A nanobody against a DUF1850 protein from Nocardiopsis

A glutamate lies in a strand among tyrosine, leucine, valine and methionine side chains, placing a negative charge in a largely hydrophobic site. The site belongs to the target, a DUF1850 domain-containing protein from Nocardiopsis, and the binder is a nanobody. All structures and binding effects here are computed estimates that await experimental testing.

Target sequence: MATVPALRVIDDGTVIGHLPLAEGETLTVAYVHSIDGLPIEEDLTVRDGRLVAESTRSVQYGAGMGQIPGEGEARADGEWWVVDAMDRDVGAEMVLRPGSAAVDHRLRTSDAEVRLSPCLTAHRVVVAPVRVSTLQSLLGRAPRPEC

Starting nanobody: QVQLVESGGGLVQAGGSLRLSCAVSGRTFSLHITGWFRQAPGKEREFVATIRRLNGRSLYADSVKGRFTISRDTAKNMVFLQMNSLKIEDTALYYCAVTQLFSLPDIELPADYDYWGQGTQVTVSS

Numbering runs sequentially along each chain, without an antibody scheme. The glutamate is the target's E42. Every edit is in the binder, and each candidate is made from, and compared with, the best design so far.

The first candidate pairs N55→H in CDR2 with D112→Q in CDR3. N55 hydrogen-bonds to the target's T56, and D112 forms a salt bridge with its R97. The modelled interface deteriorates sharply, leaving no reliable pose. A bulkier ring and a lost charge are both possible causes.

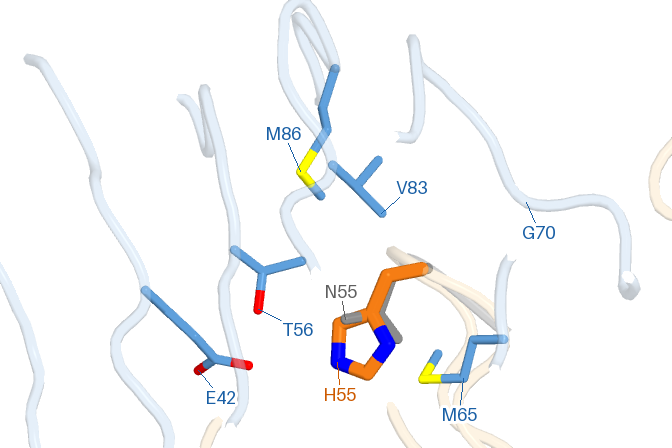
N55→H near target T56, V83 and M86, with the old side chain gray, the new one orange and target residues blue. These views use one predicted model apiece and draw its polar contacts as dashes; only those that persist from model to model count as bonds in the text.

L54→R and N55→V alter neighbours in CDR2, where L54 packs against the target's A53, M86 and R88, and N55 bonds to T56. The result is a large deterioration, with the binder's placement uncertain. Arginine may be repelled by R88, and valine has no side-chain group for hydrogen bonding.

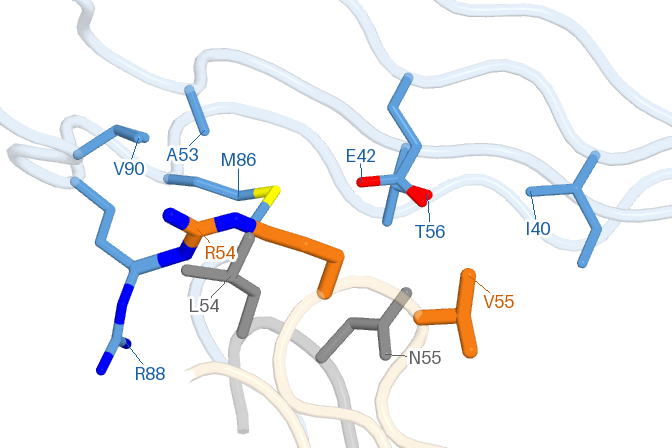
L54→R and N55→V near target A53, T56, M86 and R88.

In CDR3, E108→W replaces a residue that only grazes the target's I35, while D112→Q removes the charge paired with R97. The modelled interface deteriorates badly. No dependable pose shows whether added bulk or lost acidity matters more.

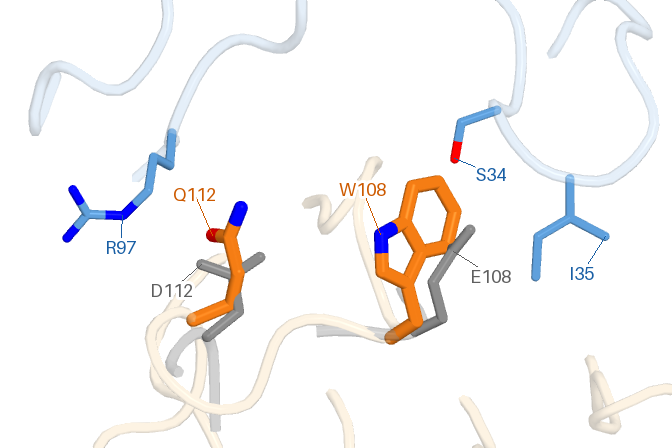
E108→W and D112→Q near target S34, I35 and R97.

Next come R57→K and F102→M. In CDR2, R57 pairs with the target's D36, packs on I40 and bonds to target S58. In CDR3, F102 sits among the target's V29, E42, L44, V90 and M94, with a backbone bond to V95. The modelled interface deteriorates greatly and cannot be placed with confidence. Keeping charge and hydrophobicity is apparently insufficient, perhaps because both flat side-chain groups are lost.

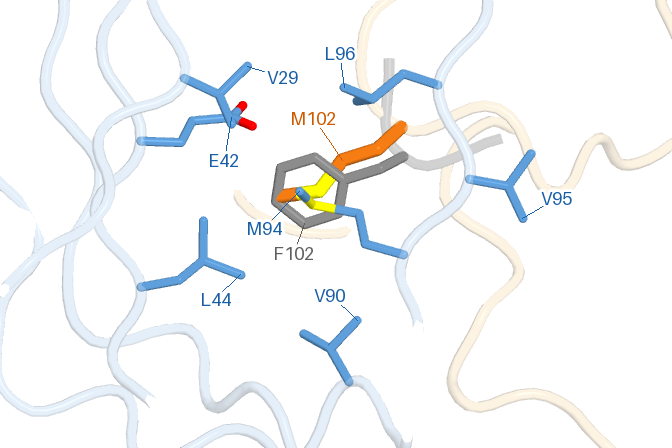
F102→M among target V29, E42, L44, V90 and M94.

F102→T changes the same pocket residue, together with E108→M at the edge of target I35. A steep deterioration follows, without a trustworthy pose. Threonine, like methionine, may fill the pocket less well than an aromatic ring.

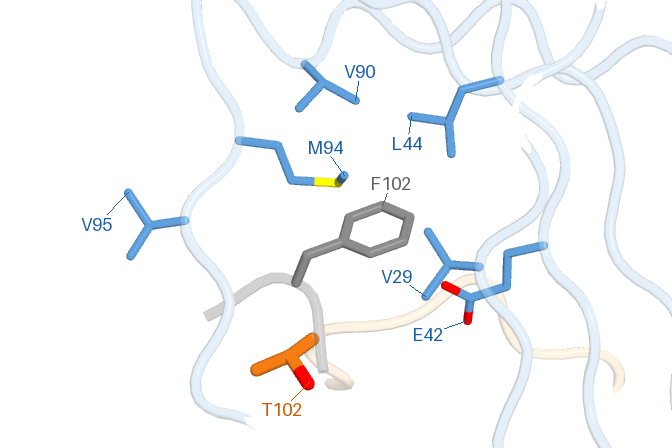
F102→T among target V29, L44, V90 and M94.

R53→W replaces a CDR2 arginine lying against the target's like-charged R88, and D112→K reverses the charge facing R97. The modelled interface deteriorates, and the pose is unresolved. Any relief of repulsion at R88 may be outweighed by new repulsion at R97.

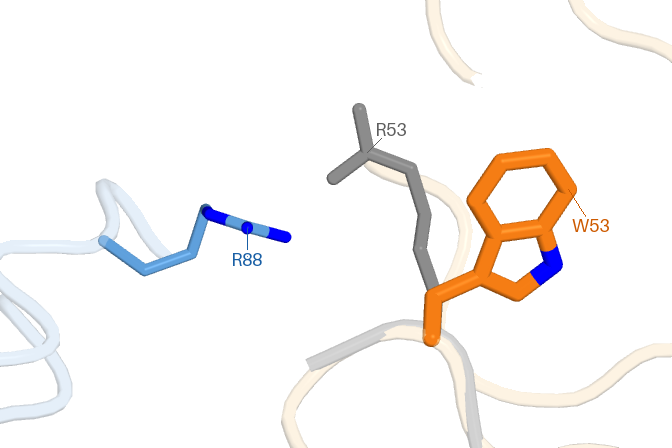
R53→W beside target R88.

Another candidate combines R57→W with P105→V. R57 touches the target's D36, I40 and S58, while P105 in CDR3 packs along R97, P98 and G99 and makes a backbone bond to S34. The modelled interface improves, and both edits are carried forward. W57 packs on the target's I40, S58 and M65, V105 reaches its Y31, V103 and H105, and the binder's D106 gains a backbone bond to R97. Broader packing and a loop freed from proline may together repay the lost salt bridge.

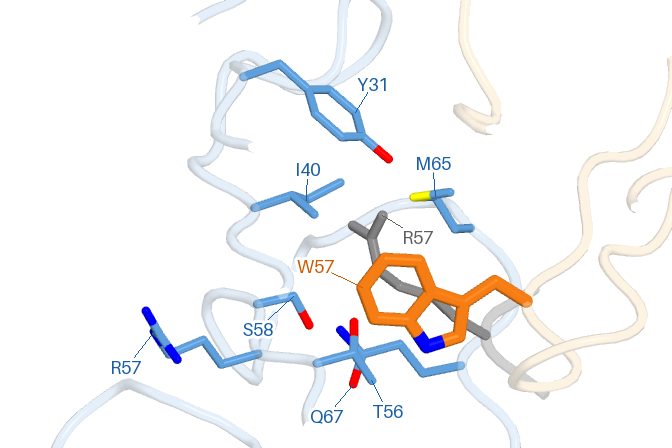
R57→W near target I40, S58 and M65.

R53→Y and S58→T follow in CDR2. R53 lies near the target's R88, and the binder's S58 hydrogen-bonds to the backbones of M65 and G66. The modelled interface deteriorates severely. Neither new residue holds a steady contact, and the binder's D106 loses its bond to R97. Threonine's branch may disturb the backbone pairing.

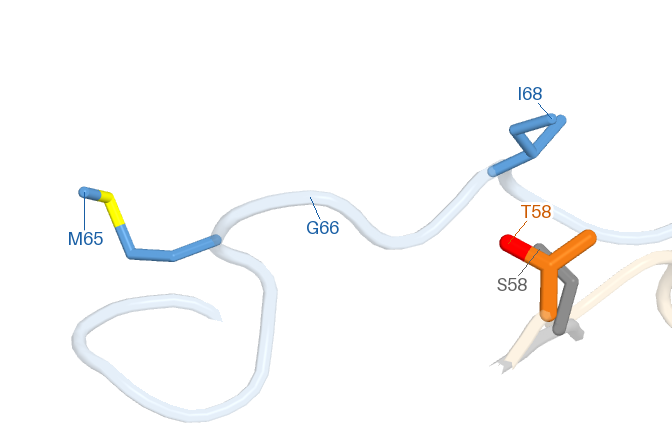
S58→T near target M65, G66 and I68.

W57→R restores the original arginine where tryptophan packs on the target's I40, S58 and M65, while S58→T again alters the serine bonded to M65 and G66. The deterioration is large. Arginine regains the target's D36 and contacts H33 and I40, but threonine finds no stable partner. The recovered salt bridge seems unable to offset the lost contacts.

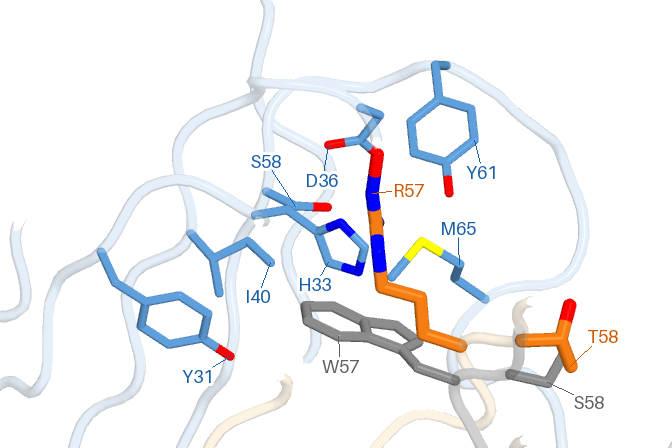
W57→R and S58→T near target H33, D36, I40 and M65.

W57→F shrinks the ring lying on target I40 and M65, and Q100→W replaces a CDR3 glutamine that touches V95 and bonds to R124. The modelled interface deteriorates so far that no credible pose remains. Reduced packing or the lost polar contact could be responsible.

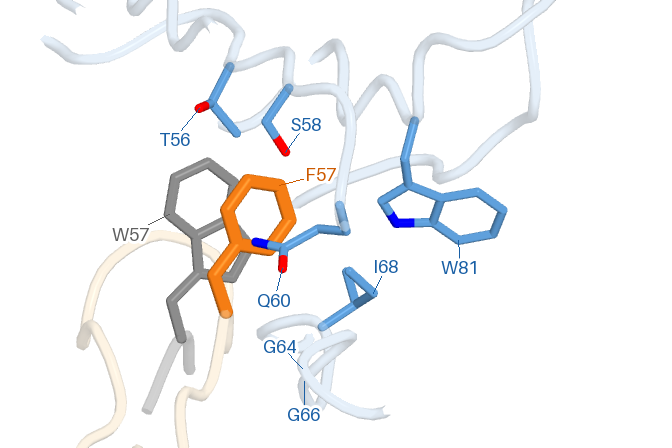
W57→F near target T56, S58 and I68.

L59→P in CDR2 and L104→Y in CDR3 change lightly engaged leucines, one brushing the target's H33, I35 and G64, the other Y31, H33 and M65. Here the modelled interface deteriorates heavily. Tyrosine packs on H33 and makes a backbone bond to Y31, but proline hardly reaches I35, and contacts with R97 diminish. Proline may distort the backbone beside the binder's S58.

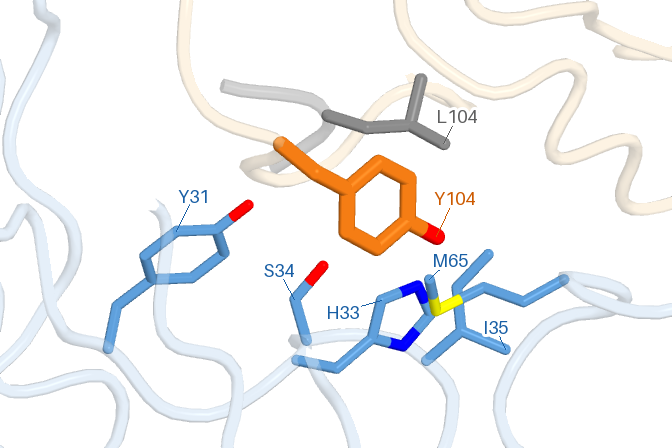
L104→Y near target Y31, H33 and M65.

S103→V and L104→I put branched side chains together in CDR3. S103 packs on the target's Y31 and bonds to H105, while L104 skims Y31, H33 and M65. A major deterioration leaves the pose in doubt. Loss of the serine hydroxyl is one plausible cause.

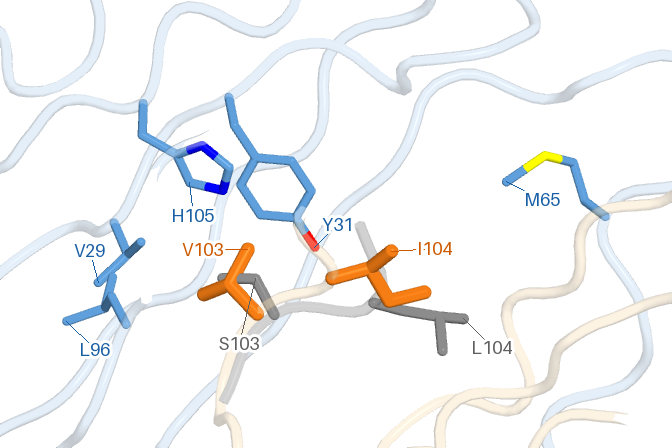
S103→V and L104→I near target Y31, M65 and H105.

L101→F and D106→F add rings to CDR3, where L101 packs on the target's R97 and D106 makes a backbone bond to it. The modelled interface deteriorates substantially. F101 touches V95, L96 and R97, and F106 touches R97, G99 and A122, but the backbone bond disappears and the binder's V105 leaves target V103. The extra bulk may displace the loop.

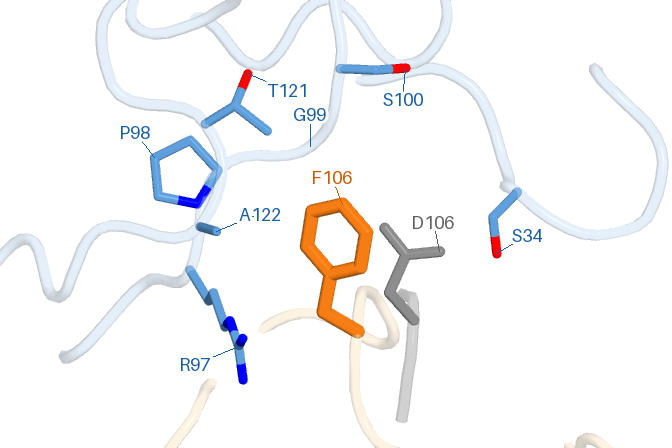
D106→F near target R97, G99 and A122.

S58→A and S103→Y replace the serine bonded to target M65 and G66 and the serine bonded to H105. The outcome is a large deterioration. Alanine only skims Q67 and I68. Tyrosine enters the pocket and bonds to E42, but the binder's F102 loses L96 and its V105 loses Y31, suggesting that the ring crowds its neighbours.

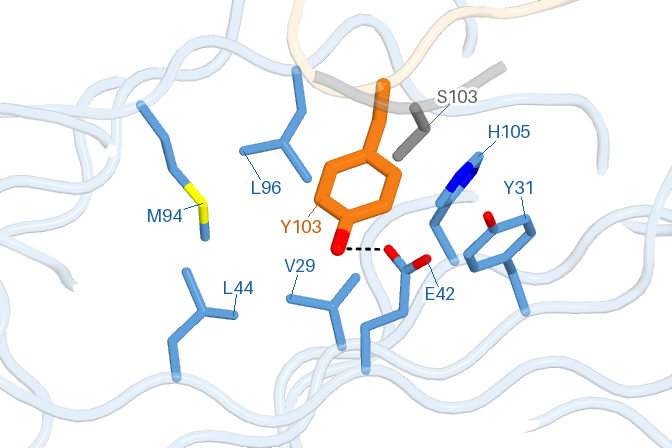
S103→Y among target V29, Y31, E42, M94 and L96.

R52→K changes the CDR2 residue salt-bridged to the target's E42, and S103→A trims the side chain bonded to H105. The modelled interface deteriorates drastically, with no settled pose. Lysine may not reproduce arginine's geometry, and alanine lacks the hydroxyl.

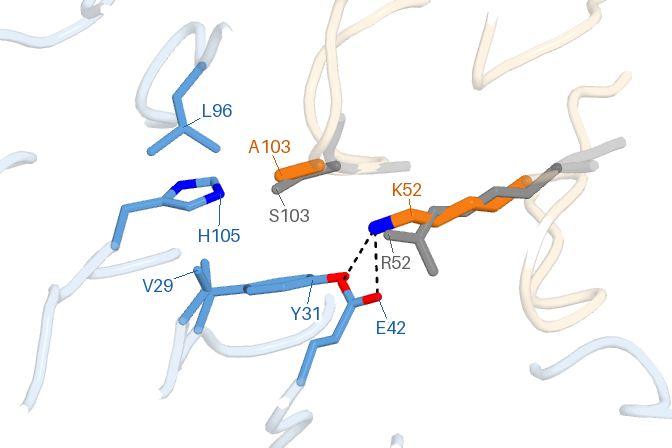
S103→A and R52→K near target Y31, E42 and H105.

N55→D and D112→N move a negative charge from CDR3 to CDR2. N55 now only grazes the target's E42, T56, I68 and M86, while D112 still pairs with R97. The modelled interface improves greatly, and both edits are kept. D55 bonds to T56 and packs on T56 and V83, and N112 hydrogen-bonds to R97. The binder's R52 gains packing on E42, and its S103 a bond to it. Similar-sized replacements may let the polar network tighten, though neither edit is tested alone.

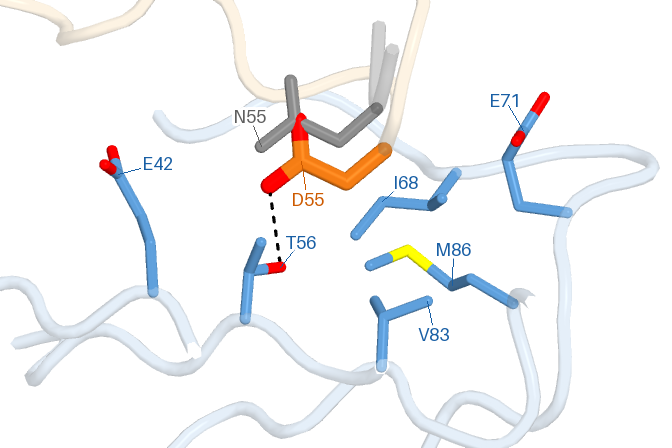
N55→D near target E42, T56 and V83.

L54→Y and G56→K enlarge CDR2, where L54 packs on the target's A53, M86 and R88, and G56 brushes Q67 and I68. The modelled interface deteriorates strongly. Tyrosine keeps leucine's partners and lysine scarcely reaches I68, while the binder's D55 loses its bond to T56 and R52 its packing on E42. Added bulk or the loss of glycine's flexibility may shift the loop.

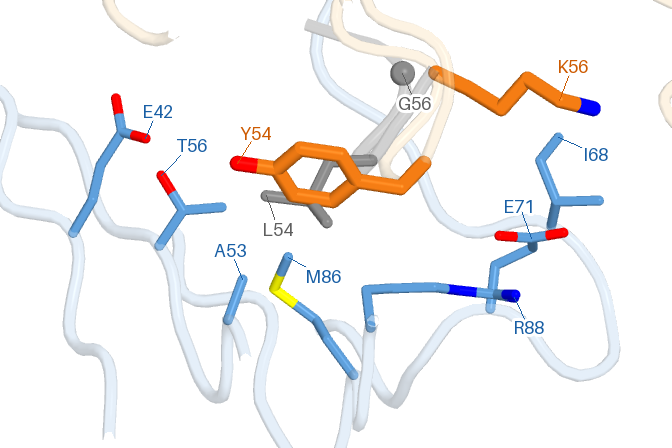
L54→Y and G56→K near target A53, I68, M86 and R88.

F29→S in CDR1 removes a ring packed on the target's R50, D89, V90 and G91. L104→V shortens a residue that now packs on Y31 and I40 and makes a backbone bond to Y31. The modelled interface improves, and both edits stay. Serine barely reaches V90, but valine's backbone bonds to both Y31 and H33, and the binder's V105 regains H105. Closer backbone pairing may outweigh the lost peripheral packing.

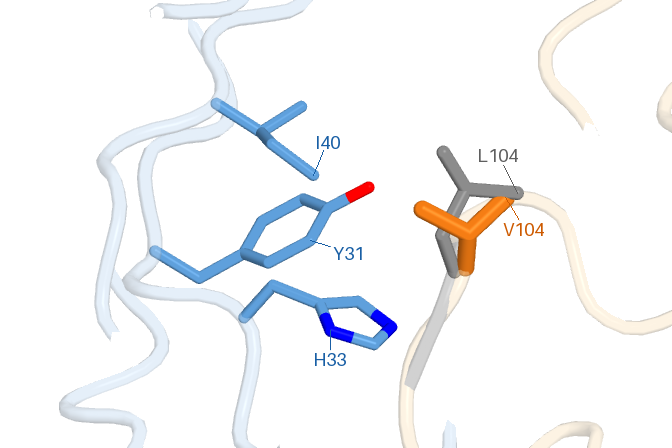
L104→V near target Y31, H33 and I40.

This candidate is the best overall, carrying F29→S, N55→D, R57→W, L104→V, P105→V and D112→N. Its interface is confidently predicted and greatly improved over the start.

Final nanobody: QVQLVESGGGLVQAGGSLRLSCAVSGRTSSLHITGWFRQAPGKEREFVATIRRLDGWSLYADSVKGRFTISRDTAKNMVFLQMNSLKIEDTALYYCAVTQLFSVVDIELPANYDYWGQGTQVTVSS

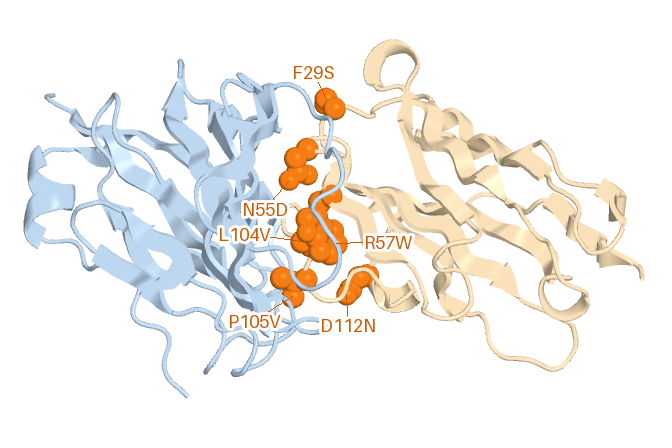
The final complex, with the target pale blue, the binder pale orange and side chains that differ from the start as orange spheres.

The predictions favor an interface carried by CDR2 and CDR3, although paired edits leave each residue's share uncertain. The target's E42 is best met by the binder's R52 and the small hydroxyl of S103, which also bonds to target H105. Beside it, the binder's F102 fills the pocket of L44, V90 and M94, and L101 lies along V95 to R97. Compact valines at binder positions 104 and 105 suit the target's Y31, with the backbone of 104 bonding to Y31 and H33.

Around this core, the models prefer leucine at binder position 54 against the target's A53 and M86, aspartate at 55 facing T56, tryptophan at 57 over H33 and I40, and asparagine at 112 beside R97. They disfavor candidates that replace the binder's R52, S58, F102 or S103, add positive charge opposite the target's arginines, or insert large rings that gain local contacts at the expense of neighbouring ones.